Reviewing a minibinder for a dipteran gamma-glutamylcyclotransferase family protein

The surface this binder covers is made largely of loops, with short stretches of helix and strand among them. It belongs to a gamma-glutamylcyclotransferase family protein from Diptera, possibly a single domain of it, and mixes aromatic and aliphatic side chains with charged ones. All structures and outcomes here are computed, and however reasonable they look, none has been measured.

Target sequence: MLRMSARVFVYGTLKSGEPNHHWLTKKENGHARFLGRGTTAVKFPLVVGTRYNIPFLLARPGDGNNIHGEIYEVDEAMFSKLDQLEDYPNYYDREEQTIRTETDGTMQCWLYLIRNFPEKMLSKPQLSSYHNTPDQPYSENYADSRPEDLVEDD

Starting binder, 81 residues: MLRLTPAAQEQMRDLVARGVLERVAGDLYFIQEGRDRRGRRASLFYDARTDTVSVDAPGASAAEKKTLIRNMLWFFLNENQ

Co-folded model of the target and the binder:
Amino acid sequence: MLRMSARVFVYGTLKSGEPNHHWLTKKENGHARFLGRGTTAVKFPLVVGTRYNIPFLLARPGDGNNIHGEIYEVDEAMFSKLDQLEDYPNYYDREEQTIRTETDGTMQCWLYLIRNFPEKMLSKPQLSSYHNTPDQPYSENYADSRPEDLVEDD
Amino acid sequence: MLRLTPAAQEQMRDLVARGVLERVAGDLYFIQEGRDRRGRRASLFYDARTDTVSVDAPGASAAEKKTLIRNMLWFFLNENQ
């Protein structure tokens, strides 16, 4: 039986040339191999939100745009690291989605998306492709403020 | 419902003082609407008398409500700072 890597579609800060791409290239995180660019077959709202200018893919399939991104084949270690970085399943969730590739038809890929979000985030400008820009510079400072730090445990 | 940490209490009290939150009745304030993990409607509230946050999310378990409160509160505070 083949011990399979997973295919992951990235649309935000993990893309080539974006601020967090280095997580995919660090060997201590595992291995990732670029397979190509693609676009989600299903539409989603992709918005830039909070004072940290984070790209969020919102779990409202059928709304928004077909989303451009990159496909990576990752080993089990890298997939586990991505789950940790996204705080899956507490903050981001993930699901398989059909990605239309530029050359080879379609692939089933995992992607991360947000299911618990304020309704008014849908009113932000909806993108088809994310890029970090000087006008809305991405900030990593959200790591200093976590959801669990806002409320006391019972 | 969950009690806010002291730092979050200060932030919420500031937002109340600045008129960001809609008063519902007495010391109870509406924070925002959102969706639970199954796409059902949810509404988040702040009680300024007790510094607690609660969610009206019919059908969600107690654990789901805790996660929903944490995540929606995080978005709210980081959208209004």

The binder lays its second helix across this surface, while its N-terminal loop runs beside the target's Leu150 to Glu152 and its second strand meets the target's Glu119. Each round mutates the parent, meaning the best design so far, and is judged against it.

Round 1 makes R70K and F75A, and with them predicted binding is compromised. Both lie in the binder's second helix. Lys70 keeps the arginine's contacts with the target's Pro147 and Val151. Phe75, however, fills a largely hydrophobic patch formed by the target's Thr50, Phe56, Ile114, Phe117, Pro118 and Met121, and alanine reaches only Pro118. The missing ring is the likelier cause, though the pair does not isolate it.

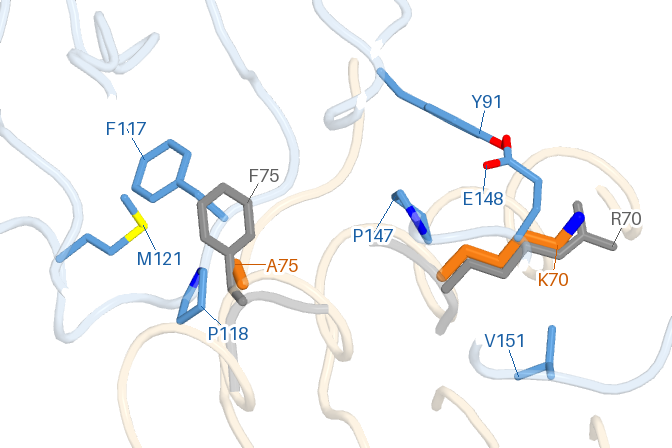
F75A and R70K near the target's Phe117, Pro118, Met121 and Pro147, with old side chains gray, new ones orange and target residues blue. Here and below, any dashes link polar atoms that lie close in one sampled model; the text follows the consensus of the predictions, so the two can differ.

After W74F and E79D in round 2, the binder is predicted to hold on far more loosely than the parent. In the parent, Trp74 lies against the target's Thr50, Tyr52, Tyr91, Arg146, Pro147 and Leu150 and hydrogen-bonds to the Ser145 backbone, while Glu79, later in the same helix, forms a salt bridge with the target's Lys124. Phenylalanine lacks the indole's hydrogen-bond donor and aspartate has less reach. Either could matter, but the variant has no reliable pose to inspect.

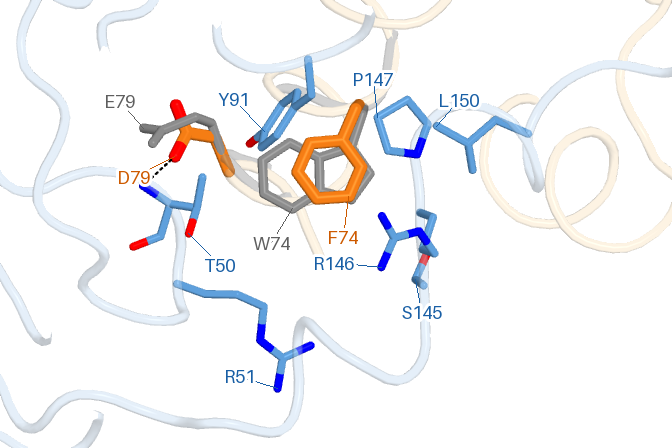
W74F and E79D with the target's Thr50, Tyr91, Ser145 and Pro147.

On the round 3 prediction, T5V with L15N makes binding stronger. In the N-terminal loop, Val5 gives up threonine's hydrogen bond to the target's Asp149 backbone but keeps the main-chain bond to Leu150 and the packing along Leu150 to Glu152. A nonpolar branch may suit those leucine and valine neighbors better. Position 15, in the first helix, makes no lasting target contact either way, so its share is unknown. Both mutations enter the parent.

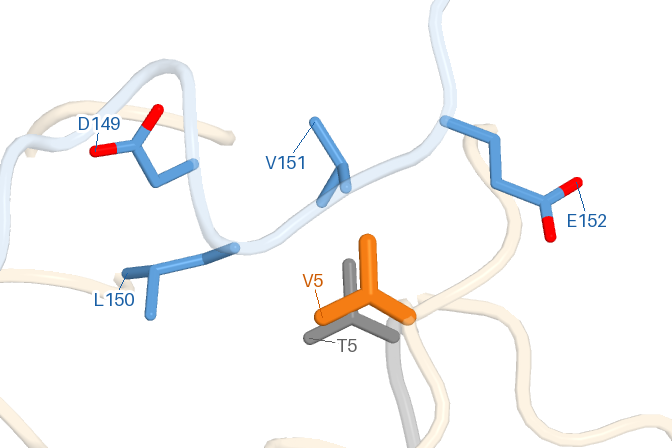
T5V beside the target's Asp149, Leu150, Val151 and Glu152.

If round 4's R3H and W74Q were made, modelled binding would probably be badly compromised. His3 keeps the loop's backbone bond to the target's Glu152 but loses the salt bridge. Gln74 still hydrogen-bonds to the target's Ser145, yet no longer touches Thr50, Tyr52, Tyr142 or Leu150. Polar bonding seems a poor substitute for the broad ring, although both mutations may contribute.

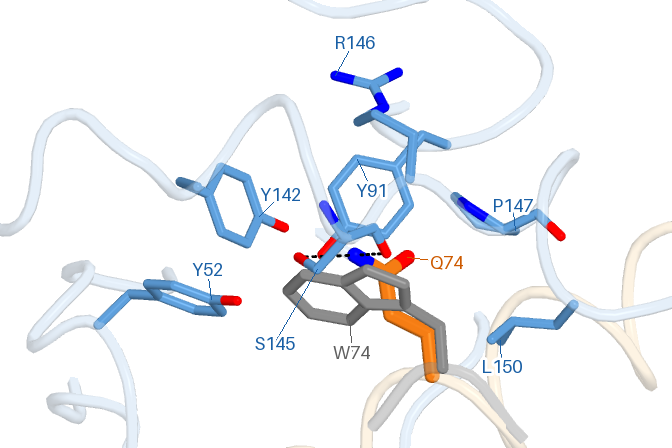
W74Q among the target's Tyr52, Tyr91, Tyr142 and Ser145.

With V5W and W74Y, round 5 gives a binder expected to grip more loosely than the parent. Trp5 keeps valine's contacts and adds a hydrogen bond to the target's Val151 backbone. Tyr74 retains the bond to the target's Ser145 but loses Thr50, Tyr52 and Tyr142, which suggests that a single ring cannot span this pocket.

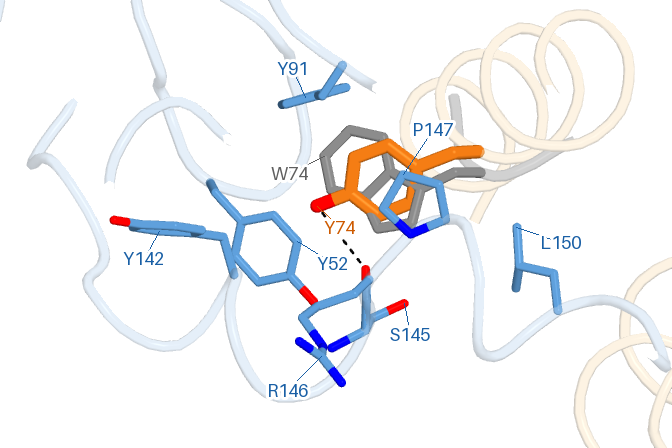
W74Y with the target's Tyr52, Tyr91, Tyr142 and Pro147.

Round 6 brings A63E and M72L, which on this prediction strengthen binding. Both are in the second helix, where position 63 has no persistent target contact before or after. Met72 has none either, but Leu72 settles against the target's Phe117 and Pro118, extending the hydrophobic contact beside the binder's Phe75. That is a plausible source of the gain, though an indirect effect of Glu63 remains possible. Both are carried forward.

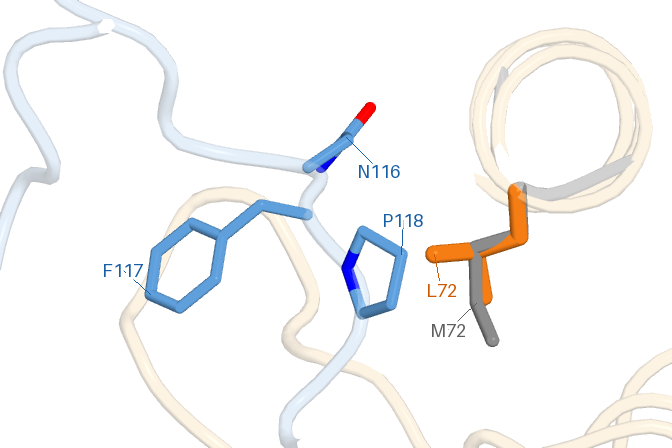
M72L beside the target's Asn116, Phe117 and Pro118.

Were F75Q and E79R made, as in round 7, computed binding would be severely compromised. No dependable pose emerges, so the explanation rests on chemistry. Glutamine would put a polar amide into the hydrophobic patch that the binder's Phe75 fills, and arginine would face the target's Lys124 with a like charge.

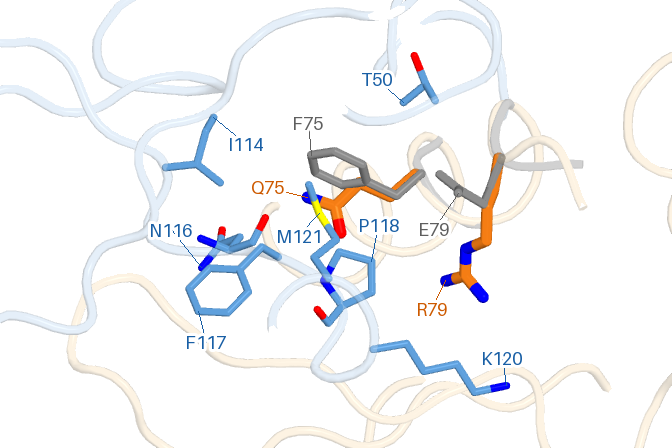
F75Q and E79R laid onto the parent's pose, near the target's Thr50, Ile114, Phe117 and Met121.

After R41F in round 8, the predicted hold is far looser than the parent's. Arg41, on the third strand, forms a salt bridge with the target's Glu119, whereas phenylalanine merely rests against it. The binder's Trp74 and Phe75 also lose touch with the target's Thr50. A nonpolar ring is a poor partner for a carboxylate, and it may disturb the seating of the whole binder.

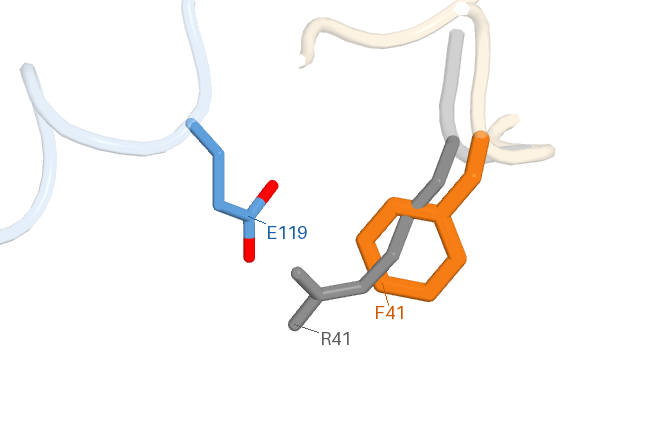
R41F next to the target's Glu119.

The round 9 prediction has W74E weakening binding. Glu74 gains a salt bridge with the target's Arg146 and still touches Pro147, but abandons the tyrosines and Leu150. This lone mutation shows that tryptophan is preferred here, probably for its broad packing. The penalty is milder than in round 4, perhaps because the new charge pair partly compensates.

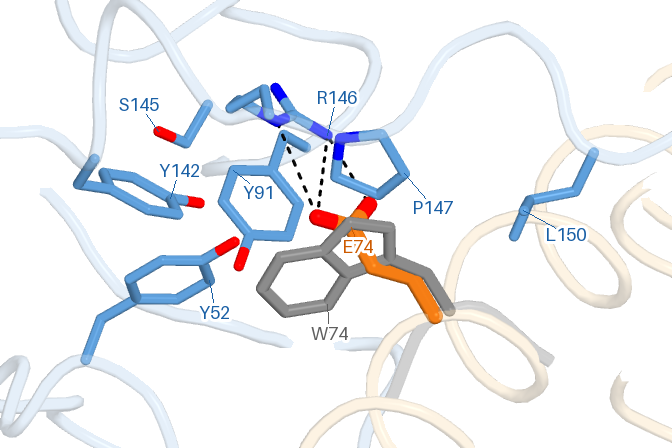
W74E among the target's Tyr52, Tyr91, Arg146 and Pro147.

If N78Q were made, as round 10 tests, predicted binding would probably suffer. Near the end of the second helix, Asn78 hydrogen-bonds to the target's Arg51 and Tyr52. Glutamine packs against Thr50 and Tyr52 but keeps only a bond from its backbone to Arg51, and the binder's Trp74 loses Tyr52. The extra methylene seems to carry the amide past its partners.

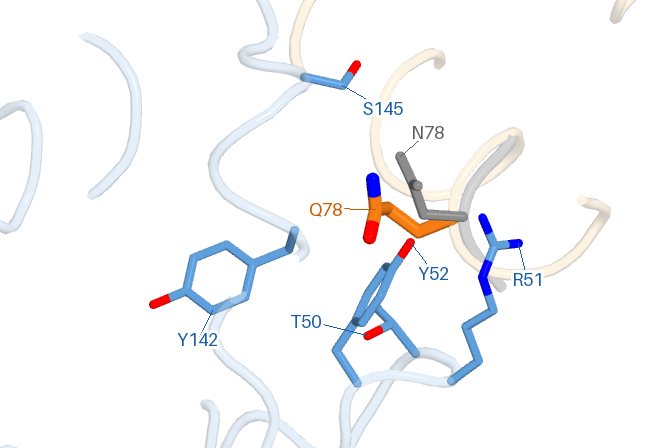
N78Q with the target's Thr50, Arg51 and Tyr52.

With F75S alone in round 11, the modelled grip is much looser than the parent's. Of the target's hydrophobic patch, serine touches only Pro118, and the neighboring Trp74 of the binder loses its bond to the target's Ser145. This isolates the value of Phe75, which appears both to fill the patch and to steady the helix.

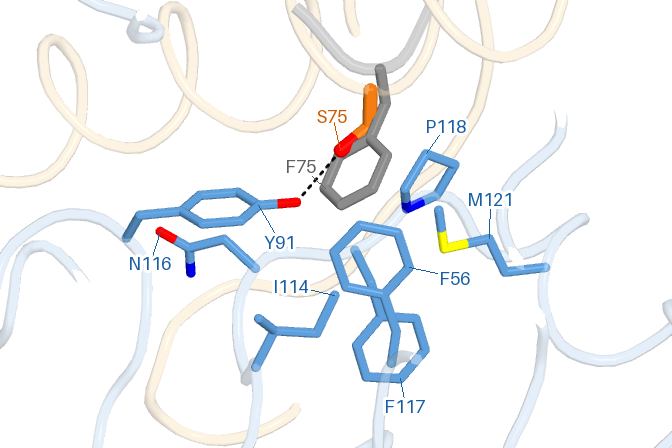
F75S facing the target's Phe56, Ile114, Phe117, Pro118 and Met121.

In round 12, L72V with L73R is predicted to make binding far weaker, and it leaves no trustworthy pose. The parent's Leu72 meets the target's Phe117 and Pro118, and its Leu73 meets the target's Leu150. Valine is shorter and less comfortable in a helix, while arginine brings charge to a nonpolar contact, so either could be responsible.

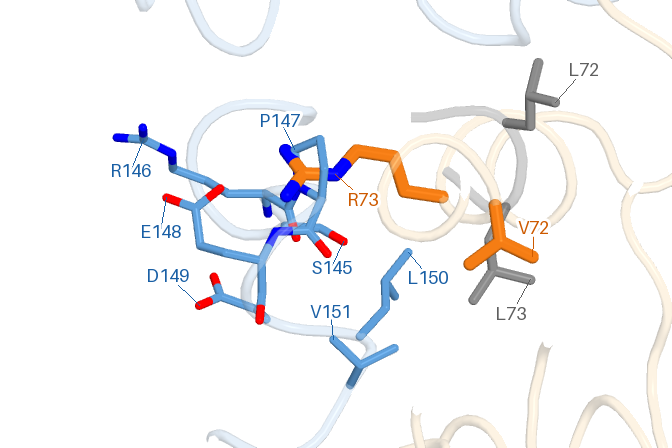
L73R and L72V laid onto the parent's pose, near the target's Pro147, Leu150 and Val151.

If V5F and L73F were made in round 13, computed binding would be heavily compromised. Phe5 keeps valine's contacts, and Phe73 touches the target's Val151 as well as Leu150. Elsewhere the binder's Arg3 loses its salt bridge to the target's Glu152. Two rings may crowd the area around Leu150, but the contacts do not explain so large a drop.

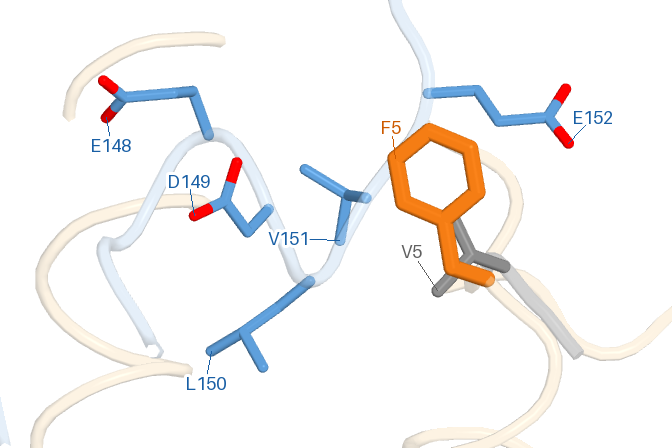
V5F beside the target's Asp149, Leu150, Val151 and Glu152.

After V5M and N78Q in round 14, the binder is expected to hold less tightly than the parent. Met5 keeps most of valine's contacts, losing the target's Asp149, and Gln78 again forfeits the hydrogen bond to the target's Tyr52. N78Q is unfavorable by itself, so this says little about methionine beyond its failure to rescue the design.

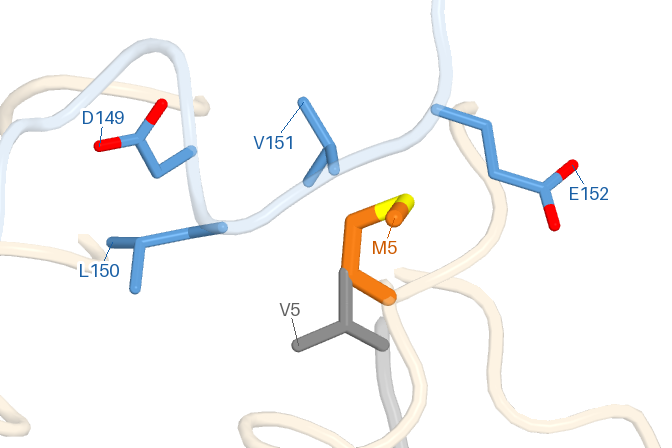
V5M alongside the target's Asp149 to Glu152.

Round 15 makes Q32A, and the prediction is stronger binding. On the second strand, alanine touches the target's Pro118 just as glutamine does. Elsewhere, the binder's Trp74 gains contact with the target's Phe56 and its Ala8 regains Leu150, so a smaller side chain may let the binder settle differently. The bridge from the binder's Arg41 to the target's Glu119 disappears, which suggests that its loss alone does not explain round 8. Q32A joins the parent.

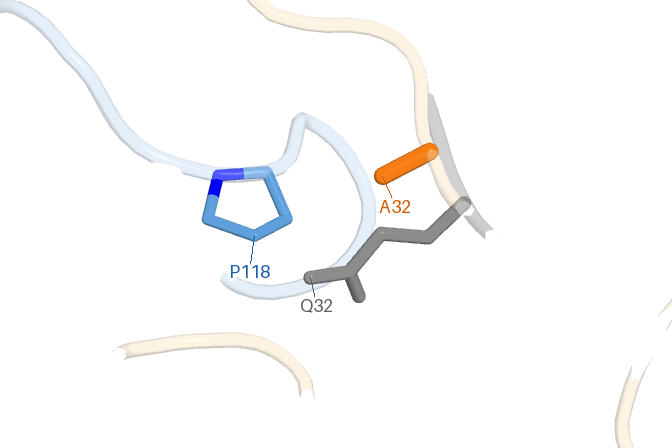
Q32A against the target's Pro118.

With round 16's V20L and N71T, modelled binding would probably be impaired. Position 20, in a loop, stays clear of the target. Asn71, in the second helix, hydrogen-bonds to the target's Asn116 and the Asn90 backbone, while threonine only leans on Asn116. Losing that link between two target loops is the likelier cause, though Leu20 could affect the binder's fold.

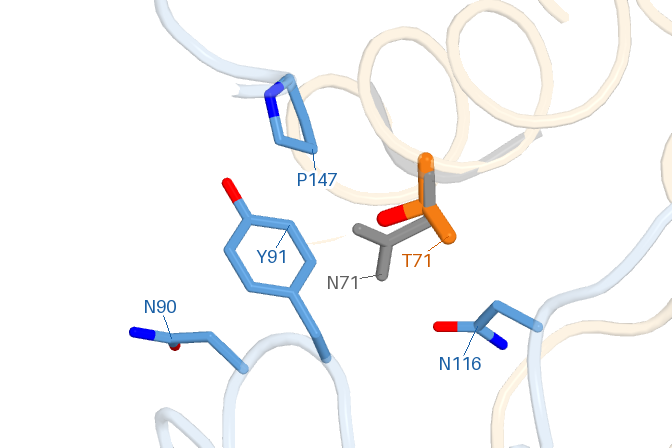
N71T with the target's Asn90, Tyr91 and Asn116.

After R3K and L4E in round 17, the predicted hold is looser than the parent's. Lys3 keeps neither arginine's salt bridge nor its backbone bond to the target's Glu152. Leu4 only grazes the target and Glu4 makes no stable contact, while the binder's Val5 loses its backbone bond to the target's Leu150. The loop seems to peel away, perhaps because the new glutamate is repelled by this acidic stretch.

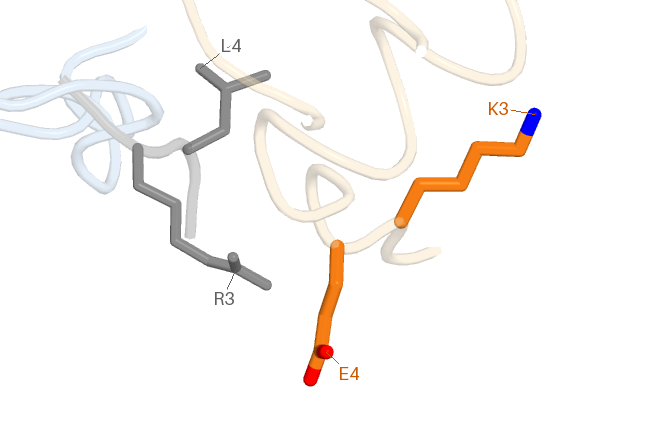
R3K and L4E, with the old binder laid onto the new pose and no target residue close enough to draw.

On the round 18 prediction, L77K with E79T makes binding much weaker. Lys77 still touches the target's Leu150 but brings a positive charge near its Arg51. Thr79 hardly reaches the target, giving up glutamate's hydrogen bonds to Thr50 and salt bridge with Lys124. Both mutations plausibly worsen the charge match at this end of the helix.

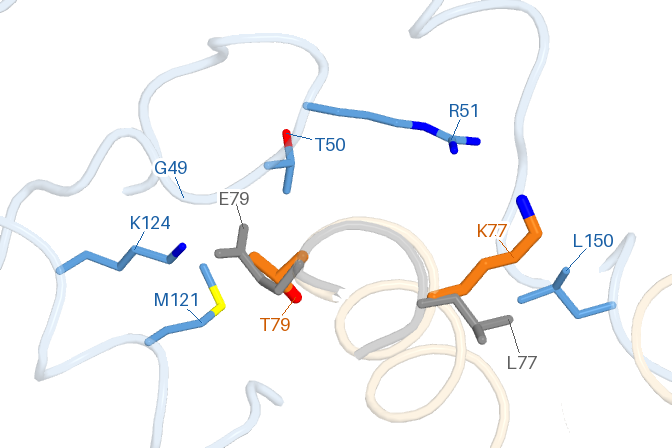
E79T and L77K near the target's Thr50, Arg51, Lys124 and Leu150.

The best design overall is the one from round 15, carrying T5V, L15N, Q32A, A63E and M72L. It is predicted to bind far better than the starting binder, with a confidently modelled interface.

Final binder: MLRLVPAAQEQMRDNVARGVLERVAGDLYFIAEGRDRRGRRASLFYDARTDTVSVDAPGASAEEKKTLIRNLLWFFLNENQ

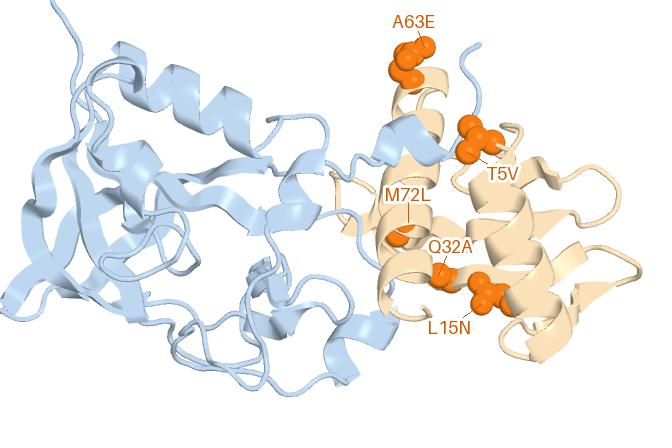
The whole final complex, with the target pale blue, the binder pale orange and side chains that differ from the start as orange spheres.

The predictions favor a binder anchored by adjacent aromatic residues on its second helix: Trp74 among the target's tyrosines and Pro147, and Phe75 on the patch around Phe56, Ile114 and Phe117. Every design replacing either fares worse. Around them, the favored binder has Leu72 and a small Ala32 at the target's Pro118, and aliphatic Val5, Leu73 and Leu77 around its Leu150, though of these only Ala32 is tested alone.

At the rim, the predictions favor polar groups of the right length and charge. The binder's Asn78 suits the target's Arg51 loop, and it is best to keep Arg41 rather than put a ring there. Paired mutations also support Asn71 between the target's Asn90 and Asn116, Glu79 toward its Thr50 and Lys124, and Arg3 toward its Glu152. They argue against shrinking or adding polarity to the aromatic anchors, crowding the target's Leu150 with rings, and placing positive charge near its Arg51 or Lys124 or negative charge beside its acidic tail.